Biochemist: The target is NADP-reducing hydrogenase subunit HndB from Anaerolineae, or possibly one domain of it: MDRIRSLDDLKKAKDSALQKEREEAEKHRFQVRVSLGSCGIAVGAAETFEALERLIVEKEANGVLLKKVGCIGLCSLEPVIQVAETDRPQVTYGKVTPAVARRIFAEHIEKGLVVQEFVVEKI

The starting antibody Fv, numbered sequentially along each chain, is: VH: EVKLVESGGGLVQPGGSLKLSCAASGIDFSKTQMSWVRQTPEKRLEWVAYIRGVSGDTYYPDTVKGRFTISRDNAKNSLYLQMSSLRSEDTAMYYCARLPSPFGSPRDKYVWGAGTTVTVSS VL: DIQMTQSPSSLSASLGGKVTITCKASQDIGDRLAWYQHKPGKGPRLLIQYASTLQPDIPSRFTGSGSGRDYSFSISNLEPEDIAIYYCLQYFDDYTFGGGTQLEIK

Folding the sequences together gives this model.
């Protein structure tokens, strides 16, 4: 983005970002956020992200938006993912290996059943 | 605009075979799951097959398994239904359709064609 | 195999009125429930997906609700063009259509 030169330019950039976010939410029933800060990468969060990417392609899950996010302050529970479905509470999962990610996809995303074993109680 | 156009219906004797076609436009066909659904004379709707875009995996209910084969030609944006060992109860209006999926986008276009009639009668 | 029980099989109502159609699933289907309108000579038209999400270009007088196994569909301010057969569809595990409801307007 070119240098912002005025309050009007800043407002336009903000409004454009909000509209893009709204448009993505309208396209996707699910948002899955993978924490890929340095803590997460050290314990395999990249492999978790890649496992979810393959599932989305394989299952043609075009209602699932997979996002990379930074550290959310839960490093001892990494790899961490957050699953948000429209009109349902967001669920945060910890210790999510690729195998656990596949299970969360099959149970939570496909069937609406929270995988309680891996739920992080807060946020 | 998403458009689905079926063809290939007709009159066939019991035990016979028939191949239906569906031409698709306005969608990313190679990445789109497609279905055949039929409406019986009693106005019941029944799915008869679906095929995934990426994997090409096919699915059938027990009522048609082994007799019907769904296939696709992504280069031609075309969907097919090969029907064999036809029975009188297969008489129906057959629709090419894009049906919702459990994790599909709510903004996608889920449309049906106008249908093609298959009559299985002596 | 998920079974869908749609009620009633037919109904008749006055212009400007309201009707309600129900579908009951044999198991929890996680809101993977769609409502279709089907008129002669045309393909079925998707009205609602995910139990309550109205499709673009569908008037707001069509509504859907429910969860788990029990789902409802309503049409308010009935118009002559609403004469059709209405179907629910579960898409949680493969596909099952309800038996249909023929709507007539007297």

Structural biologist: All structures and effects here come from computer prediction, with nothing measured in a lab.

Biochemist: The first step pairs heavy Ser55Thr in CDR-H2 with light Asp31Ala in CDR-L1. What happens?

Structural biologist: The pair is predicted to improve binding and becomes the incumbent. Heavy Ser55 only grazes target Glu60, whereas threonine, with its extra methyl, rests against Glu58 in a target helix. Light Ala31 gives up the aspartate's salt bridge to target Arg88 and has no lasting contact. That bridge seems dispensable, but neither mutation can be credited alone.

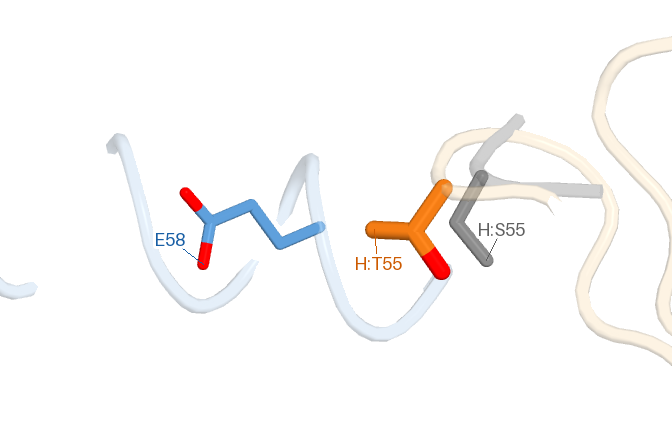
Heavy Ser55Thr beside target Glu58, with the old side chain gray, the new one orange and target residues blue. Only one of the repeated predictions is pictured each time, with dashes for its possible hydrogen bonds; the text goes by what most predictions agree on, which may be fewer bonds.

Biochemist: What about light Gly30Asn, also in CDR-L1?

Structural biologist: It is expected to enhance affinity, so it joins the incumbent. The glycine has no stable contact, while asparagine hydrogen bonds to Arg88 in a target loop. A small polar residue probably suits this charged patch.

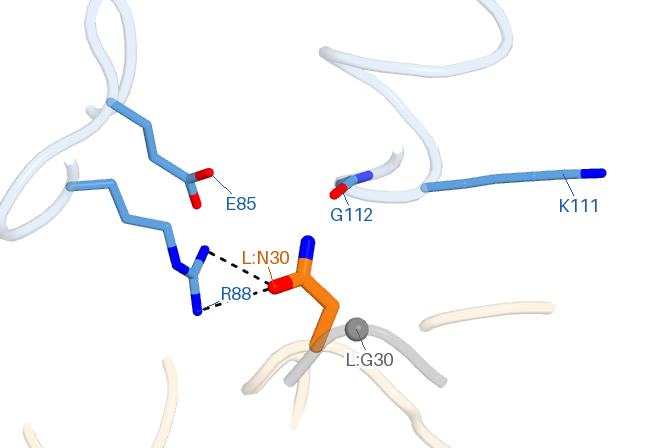
Light Gly30Asn with target Glu85, Arg88, Lys111 and Gly112.

Biochemist: And light Asn30Trp at the same position?

Structural biologist: This variant is predicted to bind more weakly, and asparagine stays. Tryptophan lies against target Lys111, Gly112 and Leu113 and hydrogen bonds to the Lys111 backbone, but the bond to target Arg88 disappears. Apparently the broader contact does not repay losing that bond or accommodating the large ring.

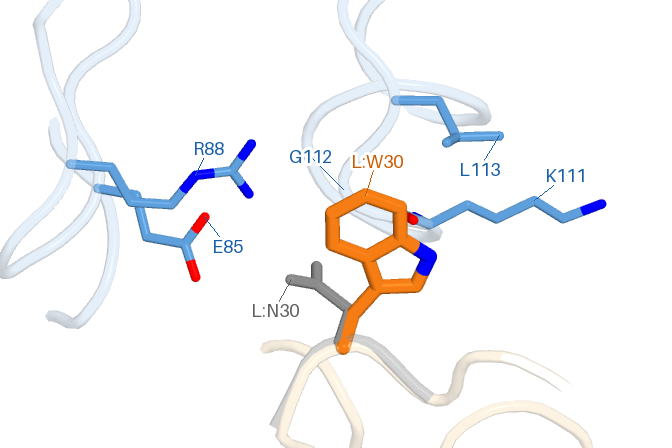
Light Asn30Trp with target Arg88, Lys111, Gly112 and Leu113.

Biochemist: How does heavy Gly53Asp in CDR-H2 fare?

Structural biologist: It is expected to reduce affinity sharply and is dropped. Aspartate keeps the glycine's backbone hydrogen bond to target Glu60, but presses a negative side chain against that negative loop residue. Heavy Thr55 also loses its contact with target Glu58. Charge repulsion and crowding are both plausible causes.

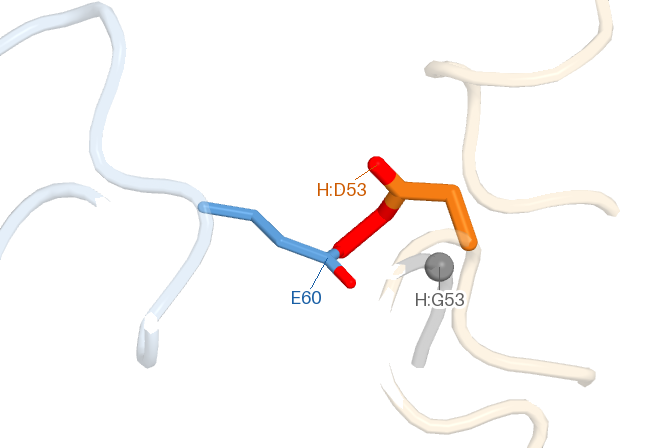
Heavy Gly53Asp beside target Glu60.

Biochemist: Suppose the two mutations are heavy Gly53Asp/Thr55Arg.

Structural biologist: The predicted effect is strongly negative, so the incumbent stands. Heavy Asp53 again crowds target Glu60, now without the backbone hydrogen bond. Heavy Arg55 only brushes Glu60 and lacks the threonine's contact with target Glu58. Heavy Arg52 gains a salt bridge to Glu60, but there is no rescue. Since Asp53 alone carries a large predicted penalty, this says little about Arg55.

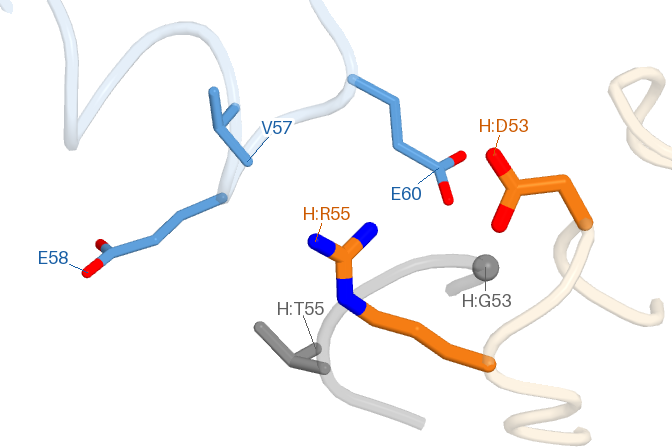
Heavy Gly53Asp/Thr55Arg with target Val57, Glu58 and Glu60.

Biochemist: In CDR-H3, what does heavy Pro106Leu/Asp108Thr do?

Structural biologist: It is predicted to impair binding and is set aside. Leucine keeps the proline's contact with Lys27 in a target helix and adds a backbone hydrogen bond to it. Threonine, like the aspartate, hydrogen bonds to target Asn62. However, heavy Arg107 no longer lies against target Glu26. Losing proline's rigidity could shift the loop, though losing the aspartate's charge might matter too.

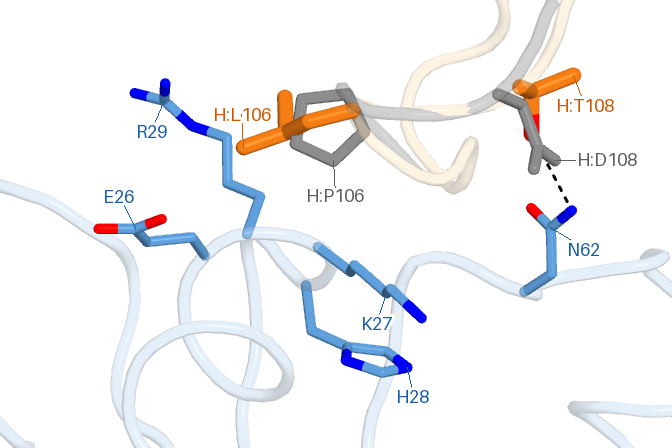
Heavy Pro106Leu/Asp108Thr with target Glu26, Lys27 and Asn62.

Biochemist: What about a histidine in each of those loops, heavy Gly53His/Phe103His?

Structural biologist: That design is predicted to bind more weakly than the incumbent and is not kept. Heavy His53 retains the backbone bond to target Glu60 and adds another hydrogen bond and close contact with it. Heavy Phe103 sits against target Lys59, Ala61 and Glu110, with a backbone bond to Gly63. Histidine there loses Lys59, keeps the rest, touches target Phe105 and hydrogen bonds to Glu110. This partly hydrophobic site may prefer a nonpolar ring, or heavy position 53 may tolerate side chains poorly. The pair cannot separate these explanations.

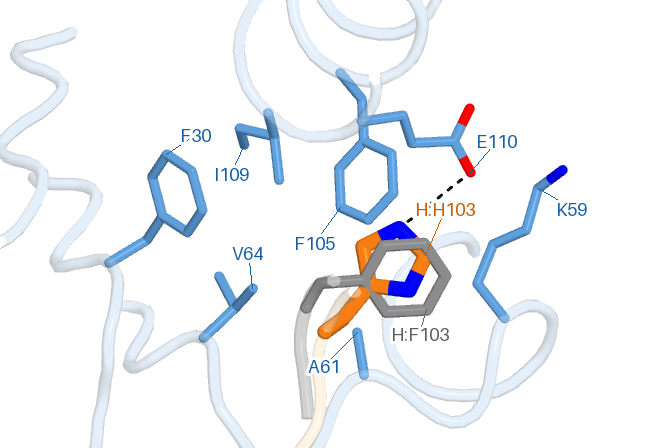
Heavy Phe103His with target Lys59, Ala61, Phe105 and Glu110.

Biochemist: The next step combines heavy Pro106Tyr with light Arg32Trp in CDR-L1.

Structural biologist: The combination is predicted to be highly deleterious and is discarded. The complex cannot be modelled reliably, so the new contacts are unknown. In the incumbent, heavy Pro106 rests on target Lys27. Light Arg32, despite lying near target Arg29 and Arg88, forms a salt bridge with Glu85 on a target strand and hydrogen bonds to the target Ile109 backbone. Tryptophan cannot supply that charge, and tyrosine cannot constrain a loop as proline does, so either could be responsible.

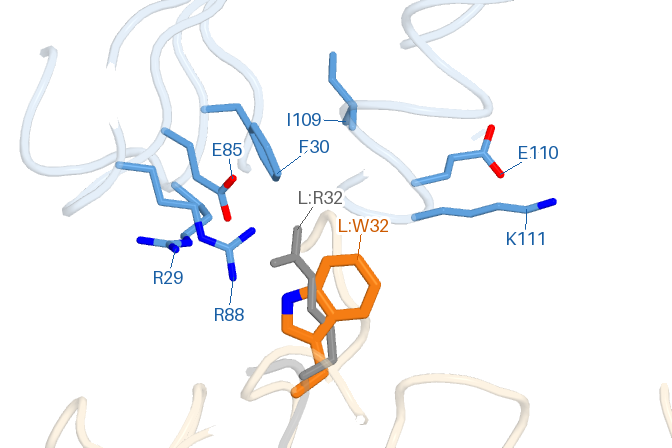
Light Arg32Trp with target Arg29, Glu85, Arg88 and Ile109.

Biochemist: Does heavy Lys31His in CDR-H1 change anything?

Structural biologist: It is predicted to be neutral, and lysine remains. Both residues only skim target Glu60, which suggests this position is too peripheral for the exchange to matter.

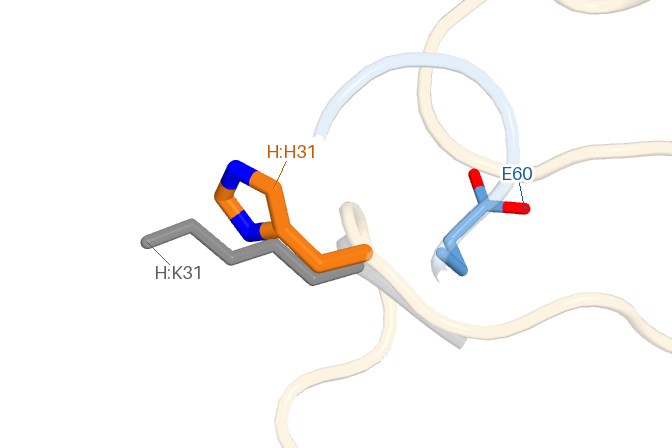
Heavy Lys31His near target Glu60.

Biochemist: And heavy Arg52Asn, back in CDR-H2?

Structural biologist: Affinity is expected to stay about the same, so the incumbent keeps arginine. Asparagine removes a positive charge near target Lys59 and hydrogen bonds to the target Glu58 backbone. Heavy Gln33 gains contact with target Glu60, while a backbone bond to target Asn62 passes from heavy Ser105 to heavy Phe103. These changes look helpful on balance, so the contacts do not explain the lack of gain.

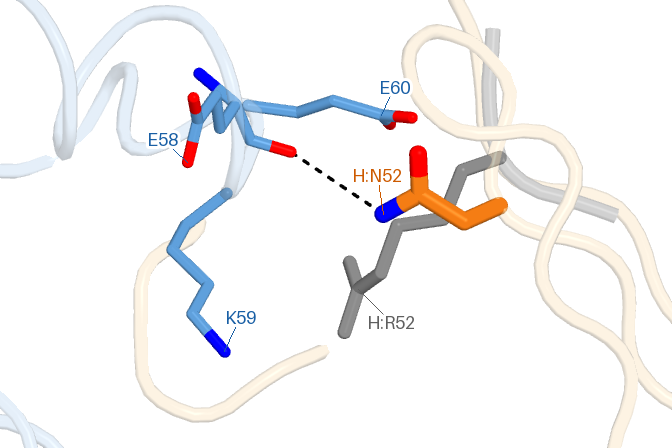
Heavy Arg52Asn with target Glu58, Lys59 and Glu60.

Biochemist: What comes of heavy Thr55His/Gly104Glu, spanning CDR-H2 and CDR-H3?

Structural biologist: The pair is predicted to impair binding severely and is not carried forward. Heavy His55 still lies against target Glu58 and adds hydrogen bonds to its backbone and to target Glu60. Heavy Glu104, like the glycine, only lightly touches target Asn62 and Gly63, and now grazes Glu60 too. An acid without a partner near Glu60 is a reasonable suspect, but the histidine cannot be cleared.

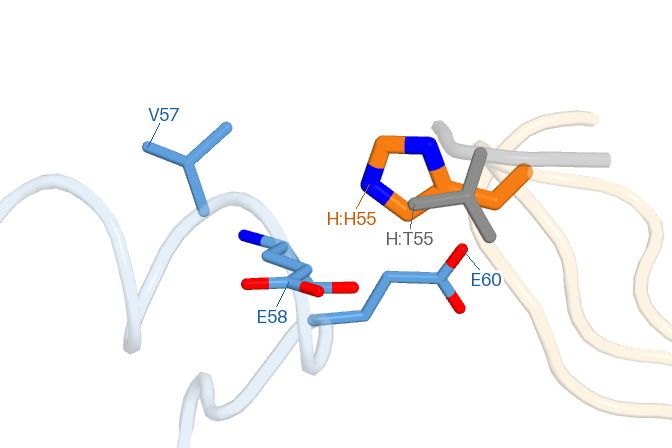
Heavy Thr55His with target Val57, Glu58 and Glu60.

Biochemist: How about light Tyr50Gln in CDR-L2?

Structural biologist: The predicted effect is neutral, and tyrosine is retained. Glutamine leans on Arg29 in a target loop, as tyrosine does, so an aromatic ring seems unnecessary. Light Asn30 gains a bond to the target Gly112 backbone and light Arg32 meets target Lys111, without evident benefit.

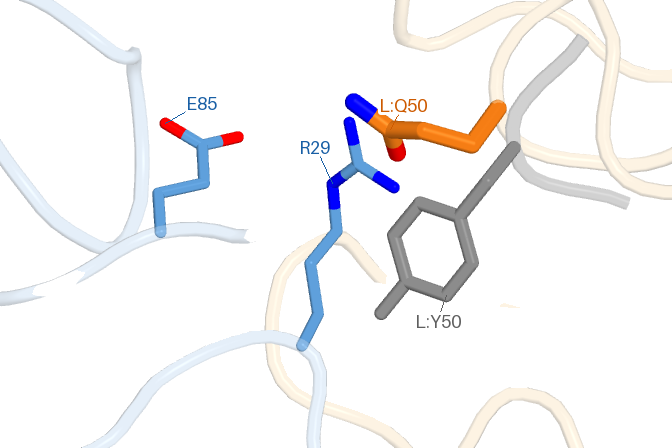
Light Tyr50Gln with target Arg29 and Glu85.

Biochemist: What does heavy Pro106Thr do by itself?

Structural biologist: It is expected to reduce affinity, so proline stays. Threonine hydrogen bonds to the target Glu26 backbone but gives up the contact with target Lys27. The earlier design with leucine here keeps that contact and still falls behind, so proline's control of loop shape may be the common factor. Only this step isolates the position.

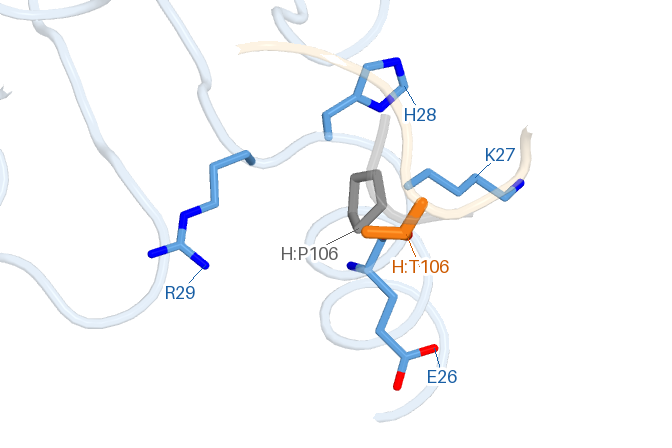
Heavy Pro106Thr with target Glu26, Lys27, His28 and Arg29.

Biochemist: And heavy Gly104His in CDR-H3?

Structural biologist: This variant is predicted to bind more tightly and becomes the incumbent. Where glycine hardly reaches target Asn62 and Gly63, histidine lies against target Glu60 and hydrogen bonds to the backbone of target Lys59 and Glu60. Light Arg32 also gains contact with target Lys111. The imidazole probably fills open space and donates hydrogen bonds, without the negative charge glutamate brings here.

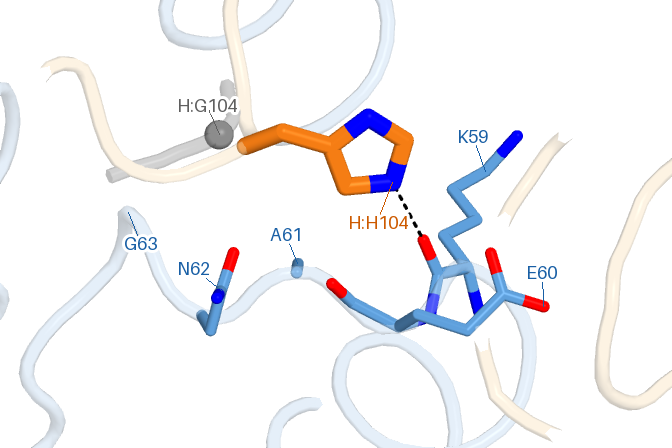
Heavy Gly104His with target Lys59, Glu60, Asn62 and Gly63.

Biochemist: What about light Ala31Gln in CDR-L1?

Structural biologist: It is predicted to be neutral, leaving alanine in place. Alanine just brushes target Arg88 and glutamine just brushes target Arg29, so neither appears to contribute much.

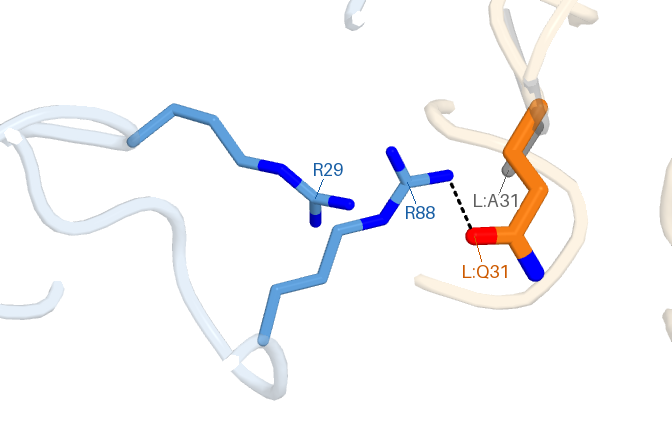
Light Ala31Gln with target Arg29 and Arg88.

Biochemist: Which design is best overall?

Structural biologist: The one carrying heavy Ser55Thr/Gly104His and light Gly30Asn/Asp31Ala. It is predicted to bind much more tightly than the start, with a confidently modelled interface: VH: EVKLVESGGGLVQPGGSLKLSCAASGIDFSKTQMSWVRQTPEKRLEWVAYIRGVTGDTYYPDTVKGRFTISRDNAKNSLYLQMSSLRSEDTAMYYCARLPSPFHSPRDKYVWGAGTTVTVSS VL: DIQMTQSPSSLSASLGGKVTITCKASQDINARLAWYQHKPGKGPRLLIQYASTLQPDIPSRFTGSGSGRDYSFSISNLEPEDIAIYYCLQYFDDYTFGGGTQLEIK

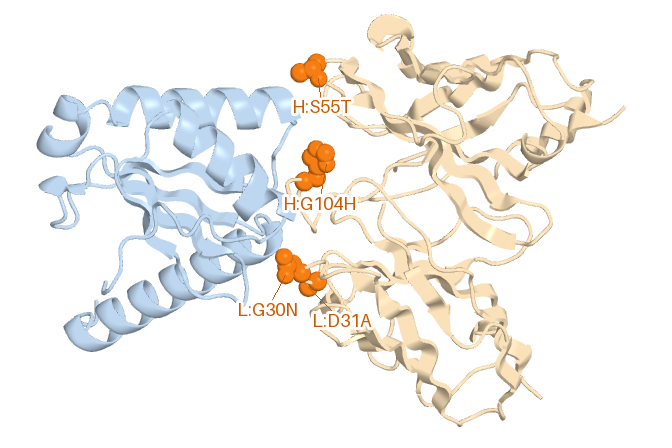
The final complex, with the target pale blue, the binder pale orange and side chains that differ from the start as orange spheres.

Biochemist: So what does this target want from a binder?

Structural biologist: Along target Glu58 to Gly63, the predictions favor glycine at heavy 53, backbone bonds from heavy 53 and 54 to Glu60, and a hydrogen-bonding histidine at heavy 104. They also favor threonine at heavy 55 and a nonpolar ring at heavy 103, though evidence for both comes from paired mutations. Proline is preferred at heavy 106, against target Lys27. Heavy Arg107 pairs with target Glu26, and heavy Ser105 and Asp108 hydrogen bond to target Asn62, but their individual importance is untested.

On the light chain, the predictions favor a small polar residue at 30, near target Arg88 and Lys111. Light Arg32, bridging to target Glu85, looks worth keeping, although it is never changed alone. Heavy 31 and 52 and light 31 and 50 tolerate the replacements tried.

The predictions argue against acids near target Glu60, tryptophan at light 30, and replacing heavy Gly53 or Pro106. Extra contacts alone are a poor guide, since several designs that gain them are predicted to bind more weakly.